Mutating a minibinder against TsaE

The target was the tRNA threonylcarbamoyladenosine biosynthesis protein TsaE from Pseudomonadota: MSVFDDTRKPFLPDEAATLALGAALARELRPGMVVFLEGDLGAGKTTLTRGLLHALGHTGRVKSPTYTLVEPYTVSNLYLYHFDLYRFHDPMEWEDAGFRDYFNPESICLIEWADKAEGLLPAPDLLIRLVPEGQGRRAEIVAATPLGTECLARLALN

The starting design was a 65-residue minibinder: SLEDTINRFDLYLNDIDFDIDEPLTDDEYIHIIDYFVDYEHNKGVKITKKEMIIILIIVIIRRRR

The predicted pose of the binder on its target:
């Protein structure tokens, strides 16, 4: 399977479908995986993350950490870090906060606006872009590593 | 148009799980508005924070109907 063949593009007709994609990812993501979430403001990046965290047993609100940059979760014996890097500017803050340590073999990282920290992030295993299409969204899911390819193959998409 | 901006803001509020029945602090409302305004400005849409306060009120009224 080539890099260009490691792509799936499910259609998400509504918010429930975005939450369901998140839940499907929850079942297939493994510790150590890095996922980039792309799309315009309001495209559903945080909704997808909420569906994922709820499927793992998180019962609270899920908000994008626009000012704190990262929100940690311990759910189902997993360490998950949800990043929103839209307001990120200072590489010294990255090092001083120890964000590099969040990327390790025991954690899952979900990253919104990863381009804001280009050069500081590891390569993603999956890239998920949410693009408006009609009254819904098209989720372009690209596997960029062997681990991502295995995950994408296991996803139950319709 | 104003309606287009209202619709984009409503989509953003859905994504962050905004709930009209759980009032936010003034600081939290300011942060939501500032984030949206900054994003829209980067896309070339000129809106003010004052206009967005009005838009927030409109969205809240529409959701309570």
């Amino acid at each position: 399977m080539s890099v260009f063949d490691d792509t799936r593009k499910p259609f998400l007709p509504d918010e429930a479908a975005t939450l369901a994609l998140g839940a499907a990812l929850a079942r297939e993501l493994r510790p150590g995986m890095v996922v980039f979430l792309e799309g315009d403001l309001g495209a559903g990046k945080t909704t997808l993350t909420r569906g994922l965290l709820h499927a793992l047993g998180h019962t609270g609100r899920v908000k994008s950490p626009t000012y704190t940059l990262v929100e940690p979760y311990t759910v189902s014996n997993l360490y998950l870090y949800h990043f929103d890097l839209y307001r990120f500017h200072d590489p010294m803050e990255w090092e001083d906060a120890g964000f590099r340590d969040y990327f390790n073999p025991e954690s899952i990282c979900l990253i919104e606006w990863a381009d804001k920290a280009e050069g500081l992030l590891p390569a993603p295993d999956l890239l998920i872009r949410l693009v408006p299409e009609g009254q819904g969204r098209r989720a372009e899911i690209v596997a960029a590593t062997p681990l991502g390819t295995e995950c994408l193959a296991r996803l139950a998409l319709n | 148009s104003l309606e287009d901006t209202i619709n984009r803001f409503d989509l953003y509020l859905n994504d962050i799980d905004f709930d009209i029945d759980e009032p936010l602090t003034d600081d939290e409302y300011i942060h939501i508005i500032d984030y949206f305004v900054d994003y829209e400005h980067n896309k070339g849409v000129k809106i003010t924070k004052k206009e967005m306060i009005i838009i927030l009120i409109i969205v809240i009224i529409r959701r309570r109907r």

The site on the target comprised a glycine-rich loop and the adjoining helix (Asp40 to Arg50), a loop from Arg61 to Tyr67, and a patch formed by Asp84, Tyr86, Arg87 and Trp113. The binder met it with its first two helices and the loop between them. All structures and binding effects described here were computed, and only experiments could confirm them. Each candidate was made from the best design so far, called the template, and compared with it.

The first candidate carried Tyr12Phe and Asp34Asn. Tyr12 had packed against target Leu41, while Asp34 had grazed target Arg87. With these mutations, predicted binding got worse. No reliable pose emerged, so the loss could not be traced to either the missing hydroxyl or the missing charge.

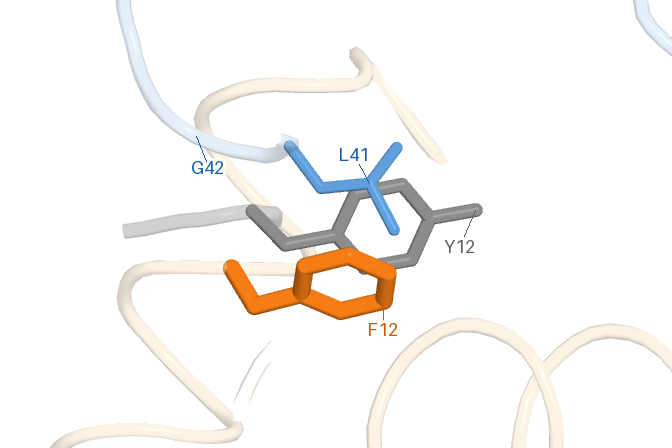
Tyr12Phe beside target Leu41 and Gly42, with the old side chain gray, the new one orange and target residues blue. These views use one predicted model apiece and draw its polar contacts as dashes; the text follows the consensus of the predictions, so the two can differ.

Next came Leu24Gln in the connecting loop and Glu28Asp in the second helix, where both original residues had only brushed target Lys63. According to the prediction, this variant bound about as well as the template, which was retained. Neither new residue made a lasting contact, suggesting that the originals had contributed little.

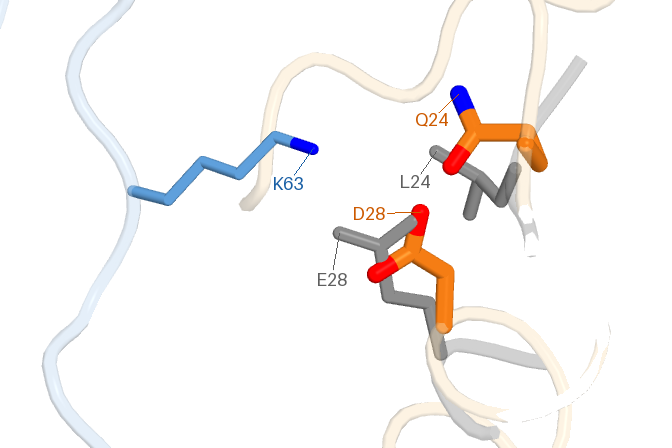
Leu24Gln and Glu28Asp with target Lys63.

Tyr39Arg and Asn42Arg altered the second helix. Tyr39 had packed among target Asp40, Leu41, Tyr86 and Trp113, hydrogen bonding to Asp40 and the Leu41 backbone. Asn42 had hydrogen bonded to target Tyr86. After these mutations, the computed affinity was lower. The complex could not be modelled with confidence, but a flexible, charged arginine was plausibly a poor substitute for a ring among largely nonpolar neighbors.

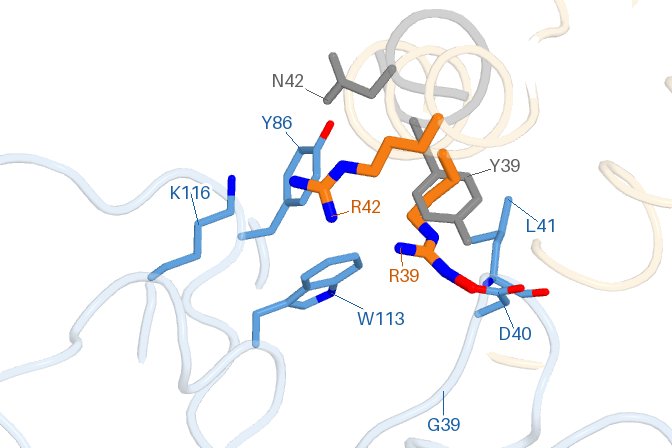
Tyr39Arg and Asn42Arg near target Asp40, Leu41, Tyr86 and Trp113.

The fourth candidate combined Asp15Tyr with Asp38Ile. Asp15 had nestled against target Gly42 and Gly44, hydrogen bonding to the backbone of Thr46 and Thr47 and to the Thr47 side chain. Asp38 had formed a salt bridge with target Arg87. The binder bearing both mutations was predicted to engage less tightly than the template, and its position was uncertain. Backbone amides at the start of a helix suit a small anion, which tyrosine could not supply, although the loss of Asp38 may also have mattered.

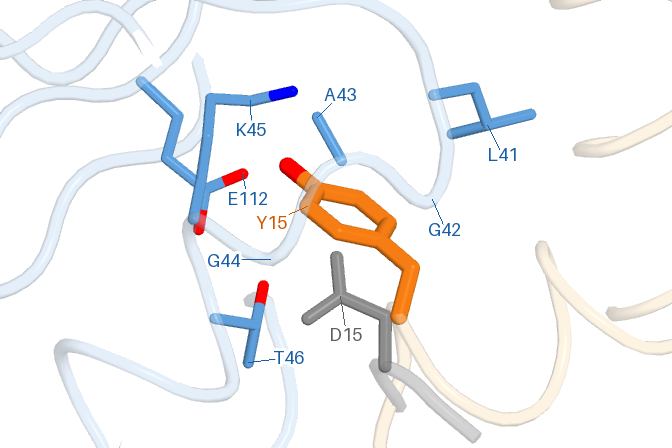
Asp15Tyr superimposed on the template's pose, beside target Leu41 to Thr46.

Leu11Val and Asp17Thr followed. Leu11, in the first helix, had lightly touched target Gly42 and Arg137, while Asp17, in the loop, had formed a salt bridge with target Arg50 and a backbone hydrogen bond to Arg61. Predicted engagement was reduced, and no dependable pose was found. Removing an acid from this basic neighborhood was one possible cause.

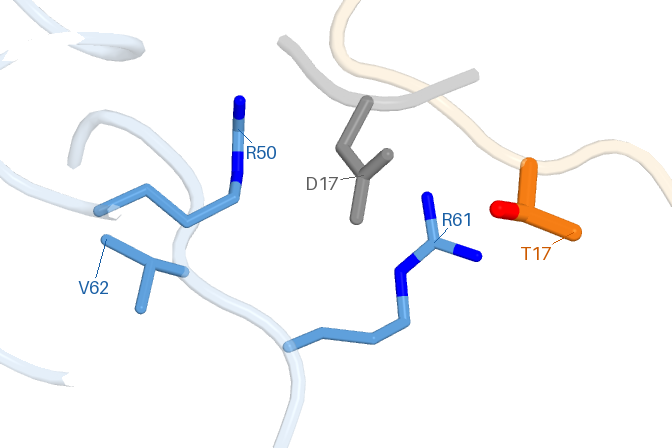
Asp17Thr superimposed on the template's pose, with target Arg50, Arg61 and Val62.

The sixth candidate carried His31Phe and Asn42His, replacing a ring that rested on target Tyr67 and the amide bonded to target Tyr86. Modelled binding got worse. With no trustworthy pose, the cause stayed open, though phenylalanine lacks histidine's ability to hydrogen bond.

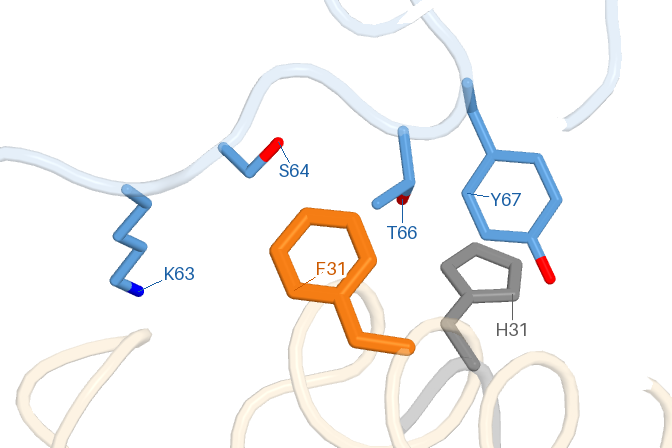
His31Phe superimposed on the template's pose, with target Lys63, Ser64, Thr66 and Tyr67.

Tyr12His and Tyr39Trp exchanged the tyrosines that lay against target Leu41 for other aromatic residues. According to the prediction, the variant bound less well than the template, and it could not be placed reliably. Histidine may have been too polar for the leucine, or tryptophan too bulky for the space around Tyr39.

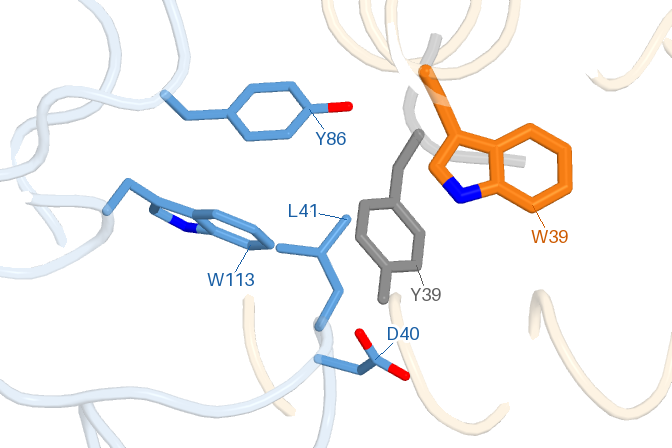
Tyr39Trp with target Asp40, Leu41, Tyr86 and Trp113.

The eighth candidate had Leu11Ile and Ile16Val in the first helix. Leu11 had skimmed target Gly42 and Arg137, and Ile16 had skimmed target Arg50, Val62 and Lys63. After these mutations, the computed affinity was higher, and the candidate became the template. Ile11 packed against Gly42, Val16 remained in light contact, and binder Glu28 gained a salt bridge with Lys63. The reshaped side chains may have let the helix sit more snugly.

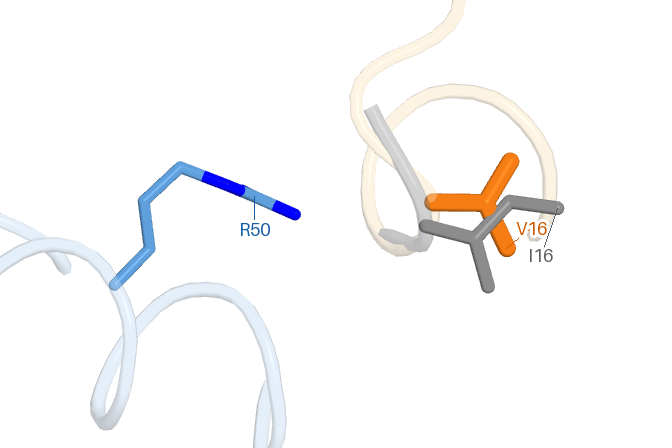
Ile16Val with target Arg50.

Tyr12Phe was then paired with Phe18Pro. Tyr12 still rested on target Leu41, whereas Phe18, in the loop, had no persistent contact. This binder was predicted to engage more tightly than the template, and both mutations were carried forward. Phe12 kept the leucine contact and Pro18 packed on target Arg50. Binder Val16 gained a backbone hydrogen bond with target Ser64, and Asp15 gained one to the backbone of target Gly44. Binder Asp17 and Asp38 lost their salt bridges with Arg50 and Arg87, respectively. Since Tyr12Phe had also appeared in the weaker first candidate, its effect was unclear, but proline may have stiffened the loop in a useful shape.

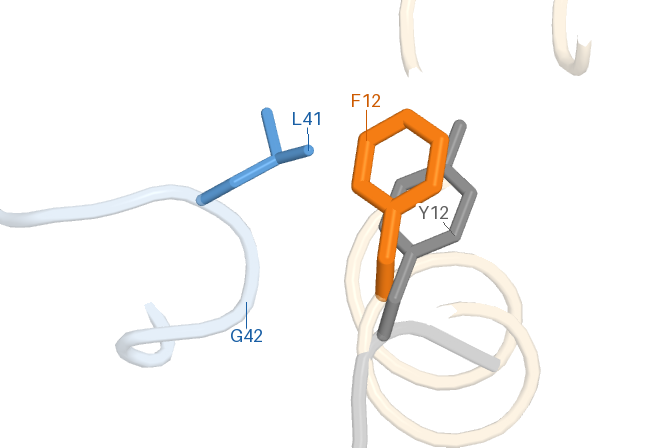
Tyr12Phe with target Leu41 and Gly42.

The tenth candidate combined the reversion Phe12Tyr with Asp17Arg. Phe12 had packed on target Leu41, and Asp17 by now formed a salt bridge with target Arg61 and lay against Lys63. Predicted engagement was greatly reduced. Tyr12 still reached Leu41, but Arg17 put a positive charge close to Arg61, and the backbone bond from binder Val16 to target Ser64 disappeared. Repulsion was the likelier cause, as earlier templates had accommodated Tyr12.

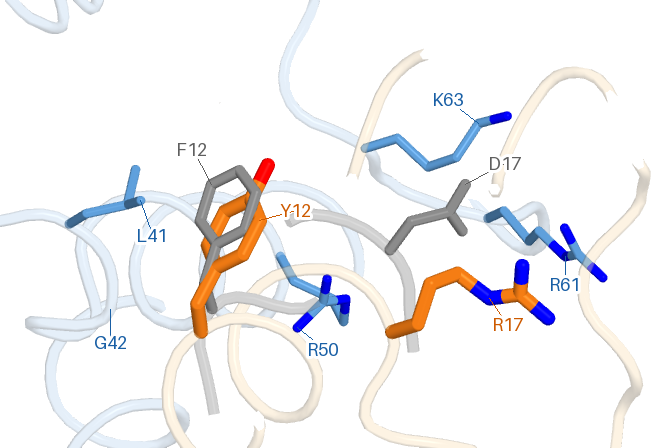
Asp17Arg and Phe12Tyr with target Leu41, Gly42, Arg50, Arg61 and Lys63.

Asp15Ser and Asp17Glu changed the acid held in the target's glycine-rich loop and the one paired with target Arg61. Here, modelled binding got far worse, and no credible pose remained. Serine probably could not replace the carboxylate's hydrogen bonds, while glutamate, despite keeping the charge, may have been too long.

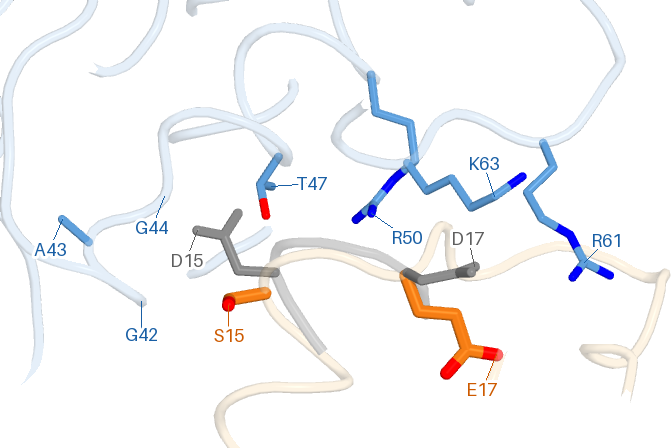
Asp15Ser and Asp17Glu with target Gly42, Gly44, Thr47, Arg50, Arg61 and Lys63.

Ile32Tyr and Asn42Trp added large rings to the second helix. Ile32 had made no regular contact, and Asn42 had hydrogen bonded to target Tyr86. According to the prediction, the variant bound better than the template, which it replaced. Tyr32 packed against target Thr66, whereas Trp42 found no lasting partner. The new packing may have helped, but its contribution was not isolated.

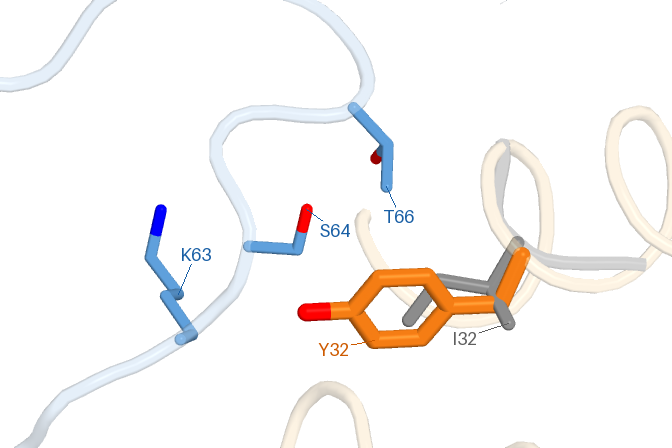
Ile32Tyr with target Lys63, Ser64 and Thr66.

The thirteenth candidate carried His31Val and Asp34Trp. His31 had packed on target Tyr67, and Asp34 had made glancing contact with target Arg87. After these mutations, the computed affinity was much lower, with no well-defined pose. Like phenylalanine before it, valine lacked histidine's polar ring, though both candidates had a second mutation that could have been responsible.

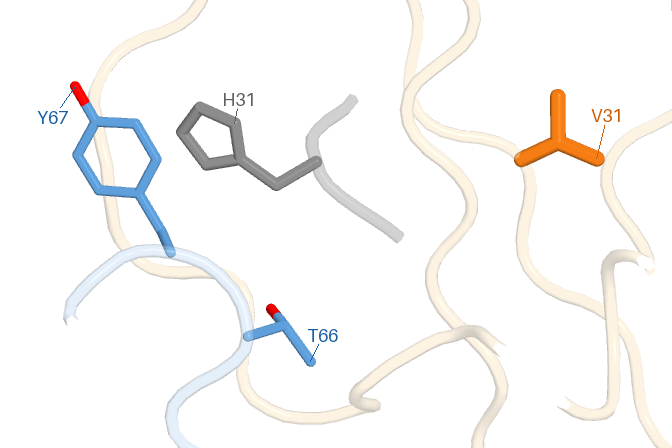
His31Val superimposed on the template's pose, with target Thr66 and Tyr67.

Asn7Ser in the first helix and Glu22Lys in the loop came next. Neither original residue held a steady contact, Glu22 having lost its initial salt bridge with target Arg61. The resulting binder was predicted to engage more tightly and became the template. The new residues also stayed clear of the target, but binder His31 gained packing and a hydrogen bond with target Thr66. Binder Asn14 lost a hydrogen bond to target Glu15, and binder Glu28 its bridge to target Lys63. Any benefit seemed indirect, and the contacts did not reveal its origin.

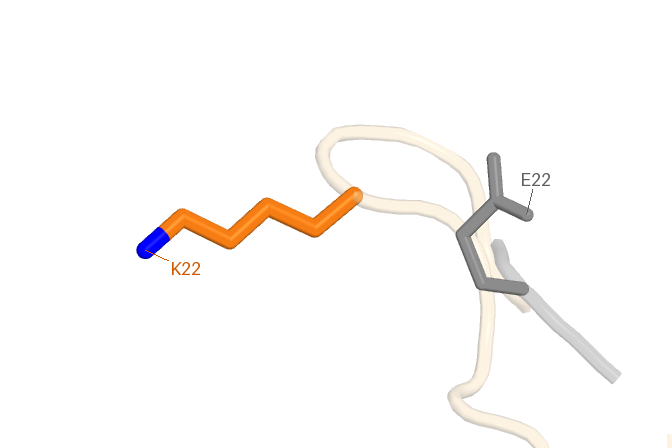
Glu22Lys, with the earlier binder superimposed on the new pose and no target residue near enough to draw.

Asn14Asp was combined with the reversion Trp42Asn. Asn14 had lightly touched target Glu15, Thr47 and Arg50, while Trp42 had no stable contact. The predicted effect was reduced engagement. Asp14 kept the same light contacts and Asn42 recovered its hydrogen bond to target Tyr86, but binder Asp38 stopped packing on that ring. The lost packing, or an acid close to target Glu15, may have outweighed the recovered bond.

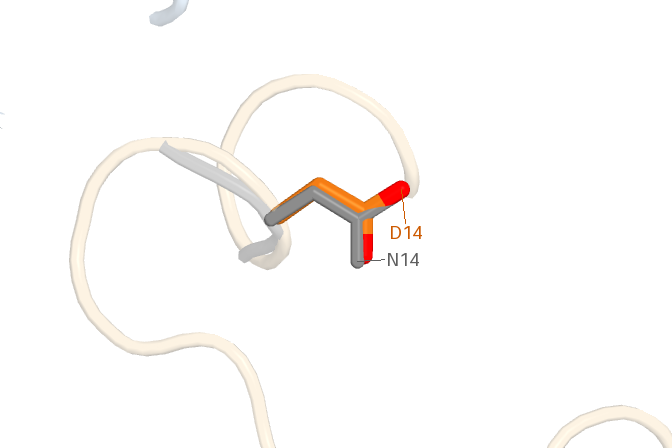
Asn14Asp, with no target residue near enough to draw.

Asp4Glu in the first helix and Met52Tyr in the third changed residues that had no consistent contact with the target. With this pair, modelled binding got worse. Neither new residue engaged the target, and binder Asn14 regained its bond to target Glu15, so the contacts did not account for the decline.

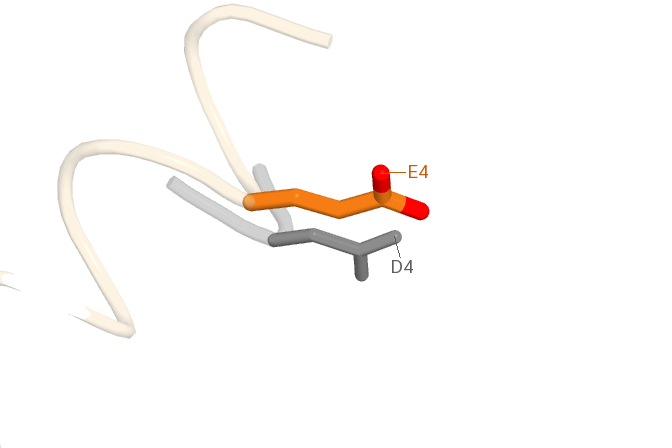
Asp4Glu, with no target residue near enough to draw.

The best design was therefore the fourteenth candidate, carrying Asn7Ser, Leu11Ile, Tyr12Phe, Ile16Val, Phe18Pro, Glu22Lys, Ile32Tyr and Asn42Trp. It had a confidently modelled interface and was predicted to bind far better than the starting design.

Its sequence was: SLEDTISRFDIFLNDVDPDIDKPLTDDEYIHYIDYFVDYEHWKGVKITKKEMIIILIIVIIRRRR

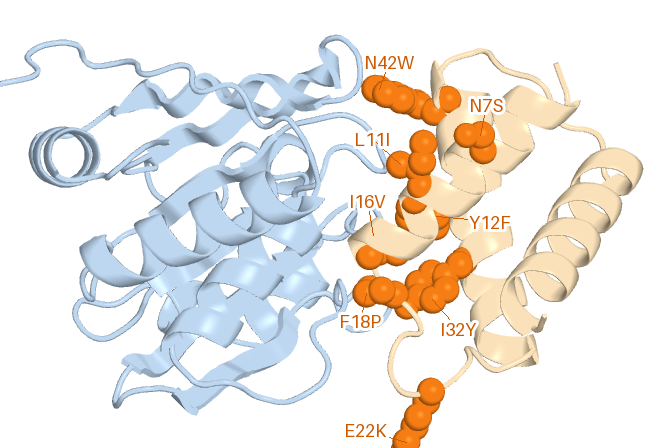
The final complex, with the target pale blue, the binder pale orange and the side chains that differ from the start as orange spheres.

Because mutations came in pairs, preferences at single positions remained inferences. The predictions favored a binder with Asp15 seated in the target's glycine-rich loop, flanked by nonpolar Ile11 on target Gly42 and aromatic Phe12 on target Leu41. They favored a compact Val16 with its backbone bonded to target Ser64, Pro18 against target Arg50, and the acids Asp17 and Glu28 facing target Arg61.

Along the second helix, the favored design used rings that could both pack and hydrogen bond. His31 met target Thr66 and Tyr67, and Tyr39 lay among target Asp40, Leu41, Tyr86 and Trp113. Tyr35, which was never mutated, packed on target Leu41, Thr66, Tyr86 and Arg87 and bonded to Asp84 and Trp113. Binder Asp38 against target Tyr86 and binder Lys43 paired with target Asp40 completed the interface. The predictions argued against replacing binder Asp15, Asp17, His31 or Tyr39, and especially against a positive charge at binder position 17, beside target Arg61.